Nanobody substitutions against Serratia TolA

The starting design was a 115-residue nanobody modelled against TolA, a cell envelope integrity inner membrane protein from Serratia. The target sequence may cover only one domain. All structures and binding outcomes here were computed, and none was measured.

Target sequence: MPLLRNATTALLAALSLTACHSNSPEPKRTGVAITDYYHDVTNAILTETIIKDSYYGQECSMSISLNRQGKVTDINNVKGFTPLCEAGMTAVFSAEIPAPPDEKTYATFKKLVIVFQPQRT

Starting nanobody: QVQLVESGGGLVQAGGSLRLSCAASGFTFSDKNMAWYRQAPGKEREWVAAISSSGDVTKYADSVKGRFTISRDNAKNTVYLQMNSLKPEDTAVYYCYVYGSSGYWGQGTQVTVSA

Co-folded model of the target and the binder:
Amino acid sequence: MPLLRNATTALLAALSLTACHSNSPEPKRTGVAITDYYHDVTNAILTETIIKDSYYGQECSMSISLNRQGKVTDINNVKGFTPLCEAGMTAVFSAEIPAPPDEKTYATFKKLVIVFQPQRT
Amino acid sequence: QVQLVESGGGLVQAGGSLRLSCAASGFTFSDKNMAWYRQAPGKEREWVAAISSSGDVTKYADSVKGRFTISRDNAKNTVYLQMNSLKPEDTAVYYCYVYGSSGYWGQGTQVTVSA
Repeated sequence: MPLLRNATTALLAALSLTACHSNSPEPKRTGVAITDYYHDVTNAILTETIIKDSYYGQECSMSISLNRQGKVTDINNVKGFTPLCEAGMTAVFSAEIPAPPDEKTYATFKKLVIVFQPQRT
Repeated sequence: QVQLVESGGGLVQAGGSLRLSCAASGFTFSDKNMAWYRQAPGKEREWVAAISSSGDVTKYADSVKGRFTISRDNAKNTVYLQMNSLKPEDTAVYYCYVYGSSGYWGQGTQVTVSA
């Protein structure tokens, strides 16, 4: 499964319809800061993402920038199904993204691409 | 207790301008991203504009880009919507919204744009 080629950090998020139903197990912390922070960012955004029936089979991608405190400092390149993109921006603006734990992790995640791609399971 | 109180709505002729204000209380305003939504009669509430907590990021619905400007004053706990070149299609109740896990709505202010 290829990740986005031209992003410094790429998040490929495939949202399942069963979100919120099974309370997916929180991933165990691996002790690797970049891996653990990837999951923290993904979980913060997914927690705030609301999927309606009309979004399944649709896609929205966007680029976001974070500062050293985990605050969103830019959203651009928003492309896709307009209602899903609005829901995605709402999730990004609602999310409590933790601060990157160190400068190496910040450098990796200061710019990232998010793809919202809800699928029926 | 979060409160968002919109003001500045009214009746205006097409081509005119209005400035909406939303006074916020009950939370740390400078930490929160904010938005404006609107709801026309018989339609679902639609997003209009959003602004980040610092004010550095602004986003607009395509229908209002170039005509509307969102801004905020963190010293006054207030978010604004400057609406220029108003069209009858902009007629709606305009709502202030604060983003978060339990997002909150204002009670709305009516904007009516006559032909």

Numbering runs sequentially along each chain, not by an antibody scheme. The nanobody sat against a target helix and a neighbouring strand. On the helix, its N33, A50 and Y99 gathered around F93, while framework residue W47 lay against E86 and M89. Along the strand, its V57 met T73 and D74, and its K59 hydrogen-bonded to the backbone of I75. In CDR3, G100 and S101 made hydrogen bonds to target S94 and E48, respectively. Each mutant was compared with its parent sequence, the best design up to that point.

The first mutant carried S52->N in CDR2, where the serine grazed target V72 and F93. Following this substitution, the nanobody was predicted to bind far less tightly. The model could not place it with confidence, perhaps because a larger polar amide fitted poorly beside those hydrophobic side chains.

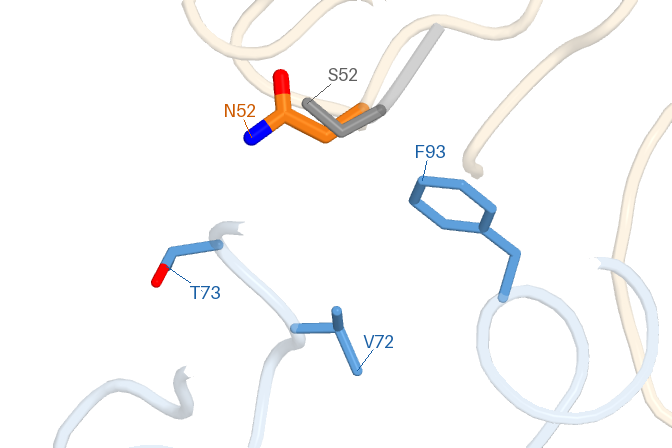
S52->N near target V72, T73 and F93, with the old side chain gray, the new one orange and target residues blue. Throughout, dashed lines are the polar contacts of just the one model drawn; the text counts only contacts that most of the models share.

S101->Y changed the CDR3 serine that hydrogen-bonded to target E48. Here the substitution sharply lowered predicted binding. No reliable pose emerged, and the ring may have been too bulky for this spot.

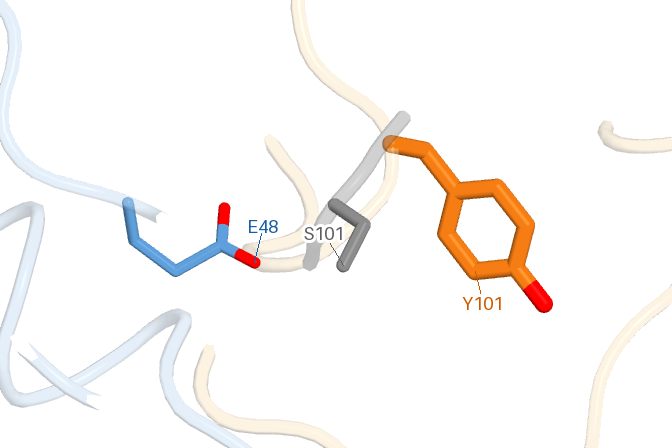
S101->Y overlaid on the parent's pose, with target E48.

V57->I added a carbon to the CDR2 side chain resting on target T73 and D74. Computed binding came out much weaker than for the parent sequence. The mutant's position was uncertain, and the contacts did not explain so large an effect from so small a change.

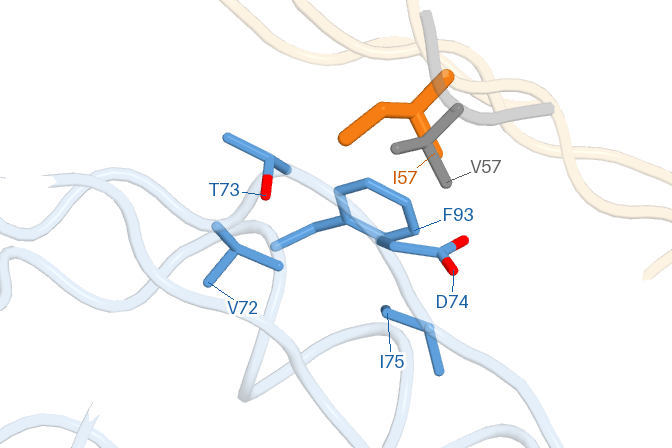
V57->I beside target V72, T73, D74, I75 and F93.

Y99->V replaced the CDR3 tyrosine lying against target T90 and F93. The modelled complex seemed far more loosely bound. It had no dependable arrangement, plausibly because valine was too short to cover the helix surface as the ring had.

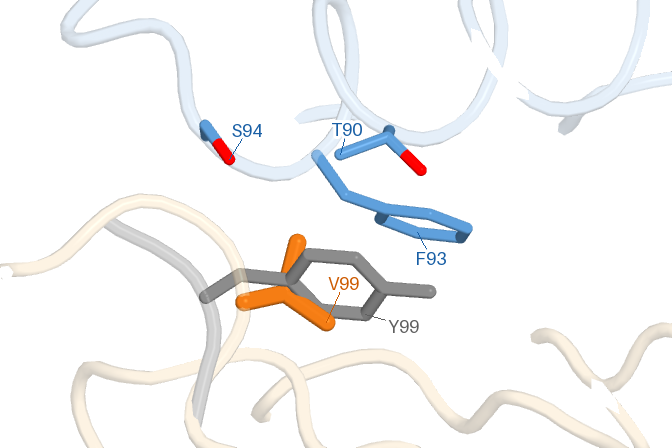
Y99->V laid onto the parent's pose, with target T90, F93 and S94.

Y99->W put a larger aromatic group in place of the same tyrosine. In predicted binding, the advantage went heavily to the parent sequence. The mutant could not be docked convincingly, suggesting that ring shape or the tyrosine hydroxyl mattered beyond aromatic character alone.

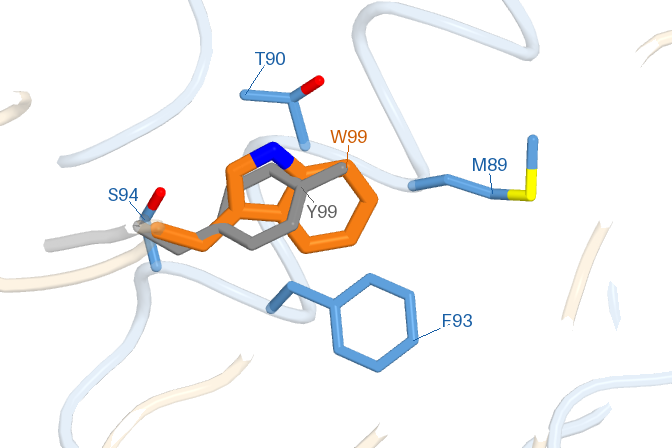
Y99->W superposed on the parent's pose, with target M89, T90, F93 and S94.

G100->Q added a side chain to the CDR3 glycine whose backbone hydrogen-bonded to target S94. With this substitution made, the nanobody was expected to bind much worse. No trustworthy pose was found. Glutamine may have disturbed this version of the loop, though no contacts were available to confirm that.

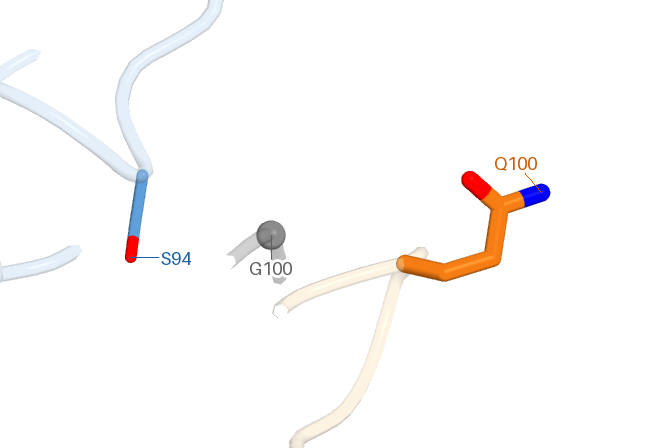
G100->Q overlaid on the parent's pose, with target S94.

Y99->R exchanged the ring on target T90 and F93 for a long, positively charged chain. The nanobody was then predicted to bind far less tightly. Its placement was unresolved, and a flexible, charged group was probably a poor partner for F93.

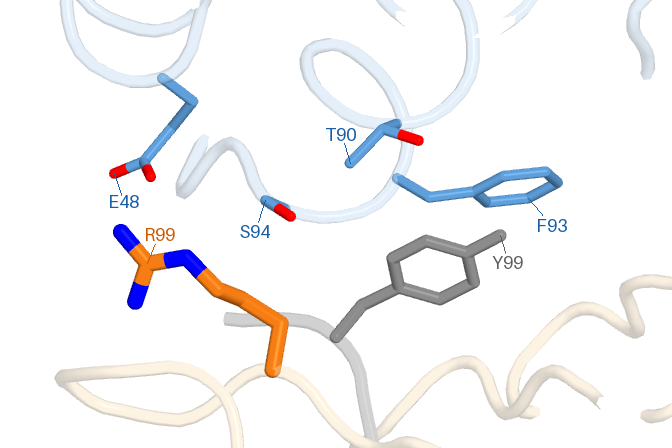
Y99->R laid onto the parent's pose, with target E48, T90, F93 and S94.

S101->P replaced the serine bonded to target E48 with proline. Here the substitution raised predicted binding. The hydrogen bond was gone, and P101 instead rested against target E96. Proline restricts the backbone, so it may have steadied CDR3 while supplying a compact contact surface. This mutant became the parent sequence.

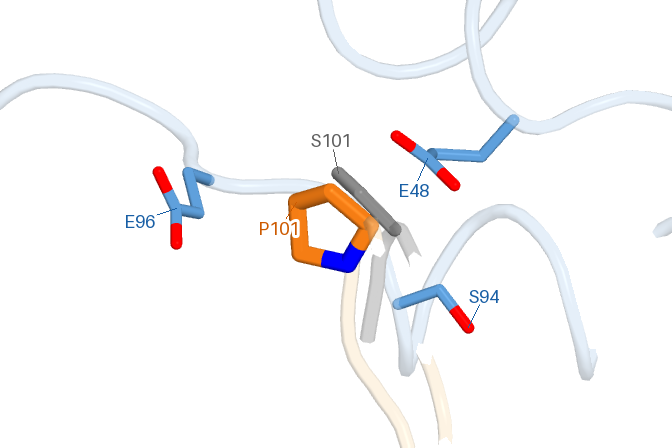
S101->P with target E48, S94 and E96.

Y99->Q altered the tyrosine that, in the new parent sequence, touched target S94 as well as T90 and F93. Computed binding came out much weaker. The model settled on no clear pose, consistent with a polar amide being unable to replace the ring's broad face.

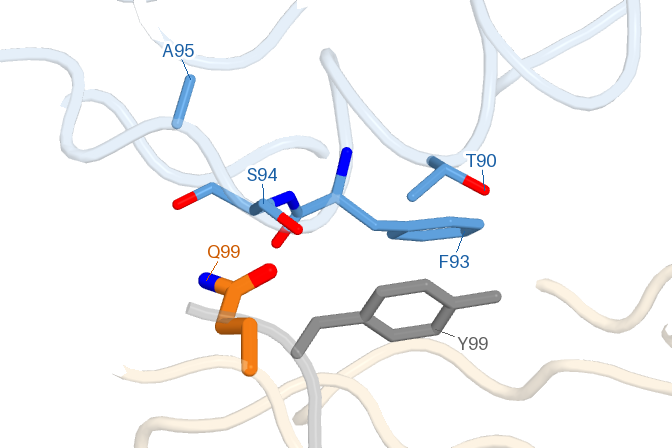
Y99->Q superposed on the parent's pose, with target T90, F93, S94 and A95.

P101->A removed the proline ring that lay against target E96. The modelled complex seemed more loosely bound. Alanine only brushed target E48 and S94, which suggested that proline had contributed rigidity or packing that a small side chain alone could not.

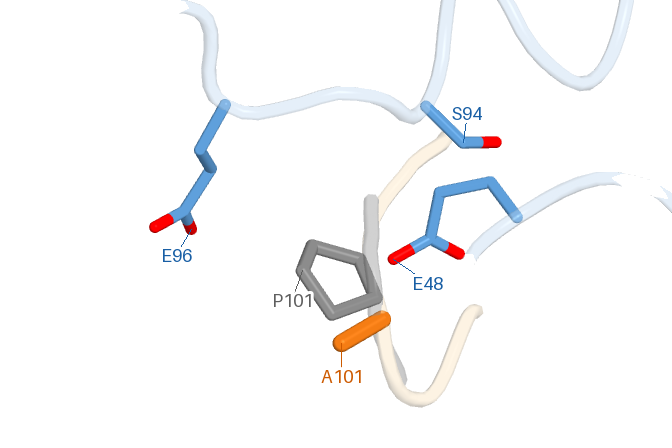
P101->A with target E48, S94 and E96.

Y99->M placed a flexible hydrophobic chain where tyrosine covered target T90, F93 and S94. The prediction strongly favored the parent sequence. The mutant lacked a credible pose, so hydrophobicity by itself was apparently not enough here.

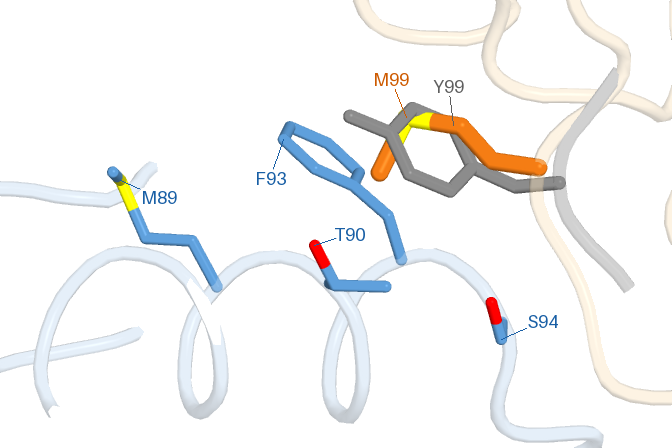
Y99->M overlaid on the parent's pose, with target M89, T90, F93 and S94.

V57->L changed the CDR2 valine, which by now leaned on target T73. With leucine there, the nanobody was expected to bind better. L57 packed against target D74, I75 and F93, spanning strand and helix. Leucine branches farther from the backbone than valine or isoleucine, which may have let it reach this hydrophobic patch, although isoleucine had been tried on an earlier parent. This mutant, carrying L57 and P101, became the parent sequence.

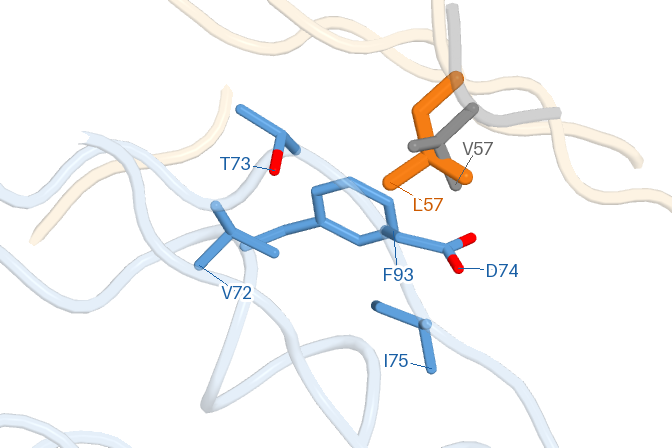
V57->L beside target V72, T73, D74, I75 and F93.

A50->V enlarged the CDR2 alanine that sat against target F93. Following the substitution, the nanobody was predicted to bind less tightly. Valine still touched F93, but binder L57 lost its contact with target I75, and a salt bridge between binder E44 and target K52 disappeared. The extra bulk probably nudged the nanobody out of position.

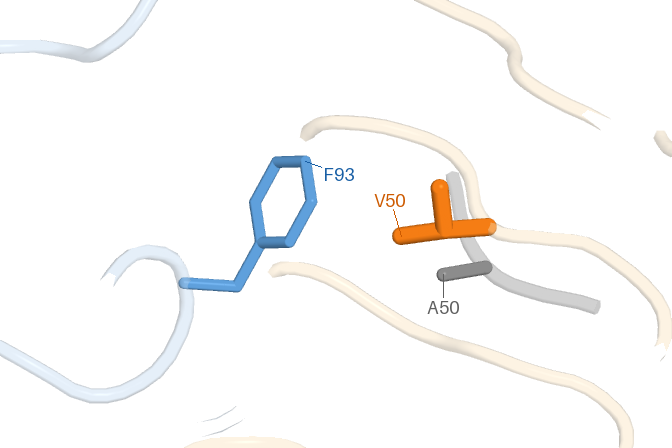
A50->V against target F93.

K32->L replaced a CDR1 lysine that only skimmed target E96. Here the substitution greatly lowered predicted binding. Leucine made no consistent contact with the target. Losing a positive charge near E96 may have mattered, but the faint original contact did not account for the size of the drop.

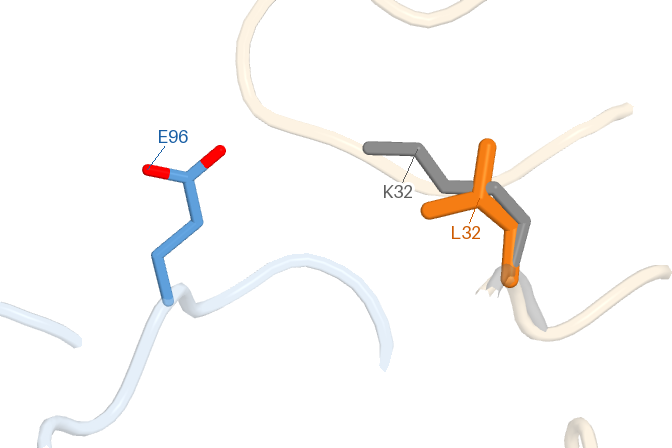
K32->L near target E96.

G100->R changed the CDR3 glycine, which in this parent sequence lightly touched target E48 and S94. Computed binding came out about equal, and the parent sequence was kept. Arginine formed salt bridges with target E48 and E96 and lay against S94 and A95. Elsewhere, binder D62 gained hydrogen bonds with target T82 and E86, while P101 lost its packing on E96. That loss, along with the cost of ordering a long side chain, may have offset the gains. Position 100 could evidently take a large residue, but whether charge or the changed parent set arginine apart from glutamine was unclear.

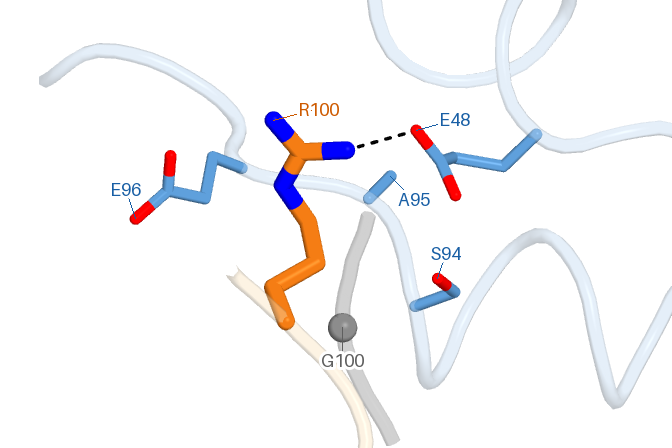
G100->R with target E48, S94, A95 and E96.

N33->D altered the CDR1 asparagine that packed against target F93 and hydrogen-bonded to its backbone. The modelled complex seemed more loosely bound. Aspartate kept the packing but lost the hydrogen bond, probably because it lacks the amide NH2 that can donate to a backbone carbonyl.

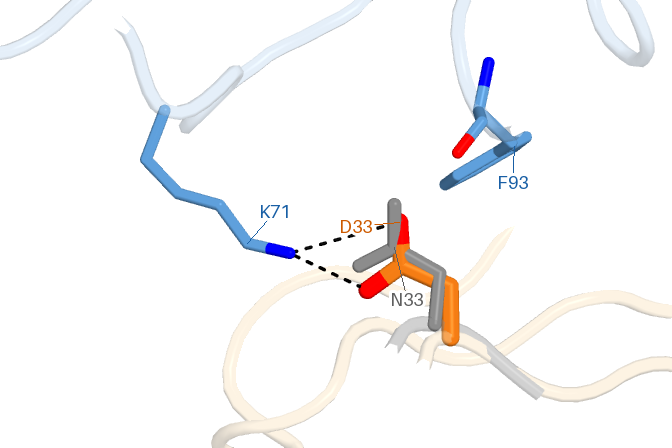
N33->D with target K71 and F93.

The best design overall was the starting nanobody with S101->P and V57->L. It was predicted to bind far better than the start, with a confidently modelled interface.

Final nanobody: QVQLVESGGGLVQAGGSLRLSCAASGFTFSDKNMAWYRQAPGKEREWVAAISSSGDLTKYADSVKGRFTISRDNAKNTVYLQMNSLKPEDTAVYYCYVYGPSGYWGQGTQVTVSA

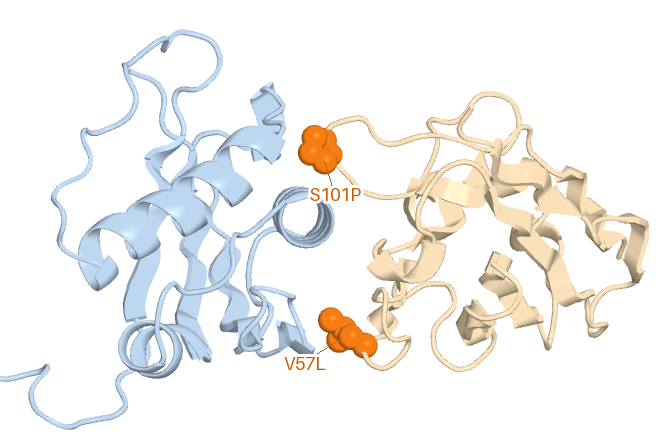
The final complex, with the target pale blue, the nanobody pale orange and the side chains that differ from the start as orange spheres.

Taken together, the predictions favored a close fit around target F93. On the binder, that meant a small alanine at 50, an asparagine at 33 to bond with the target backbone, a leucine at 57 reaching I75 and F93, and a tyrosine at 99 covering T90, F93 and S94. Proline was preferred at 101, beside target E96. Binder W47 on E86 and M89, K59 on I75 and M89, and the E44 salt bridge to K52 completed the interface, though none was tested by substitution.

The predictions argued against replacing binder Y99, as smaller, larger, polar, charged and hydrophobic alternatives all fared much worse. They also disfavored added bulk at 50 or 52, isoleucine at 57, aspartate at 33, leucine in place of K32, and tyrosine or alanine at 101. Glycine sufficed at 100, where glutamine did poorly and arginine's salt bridges brought no net predicted gain.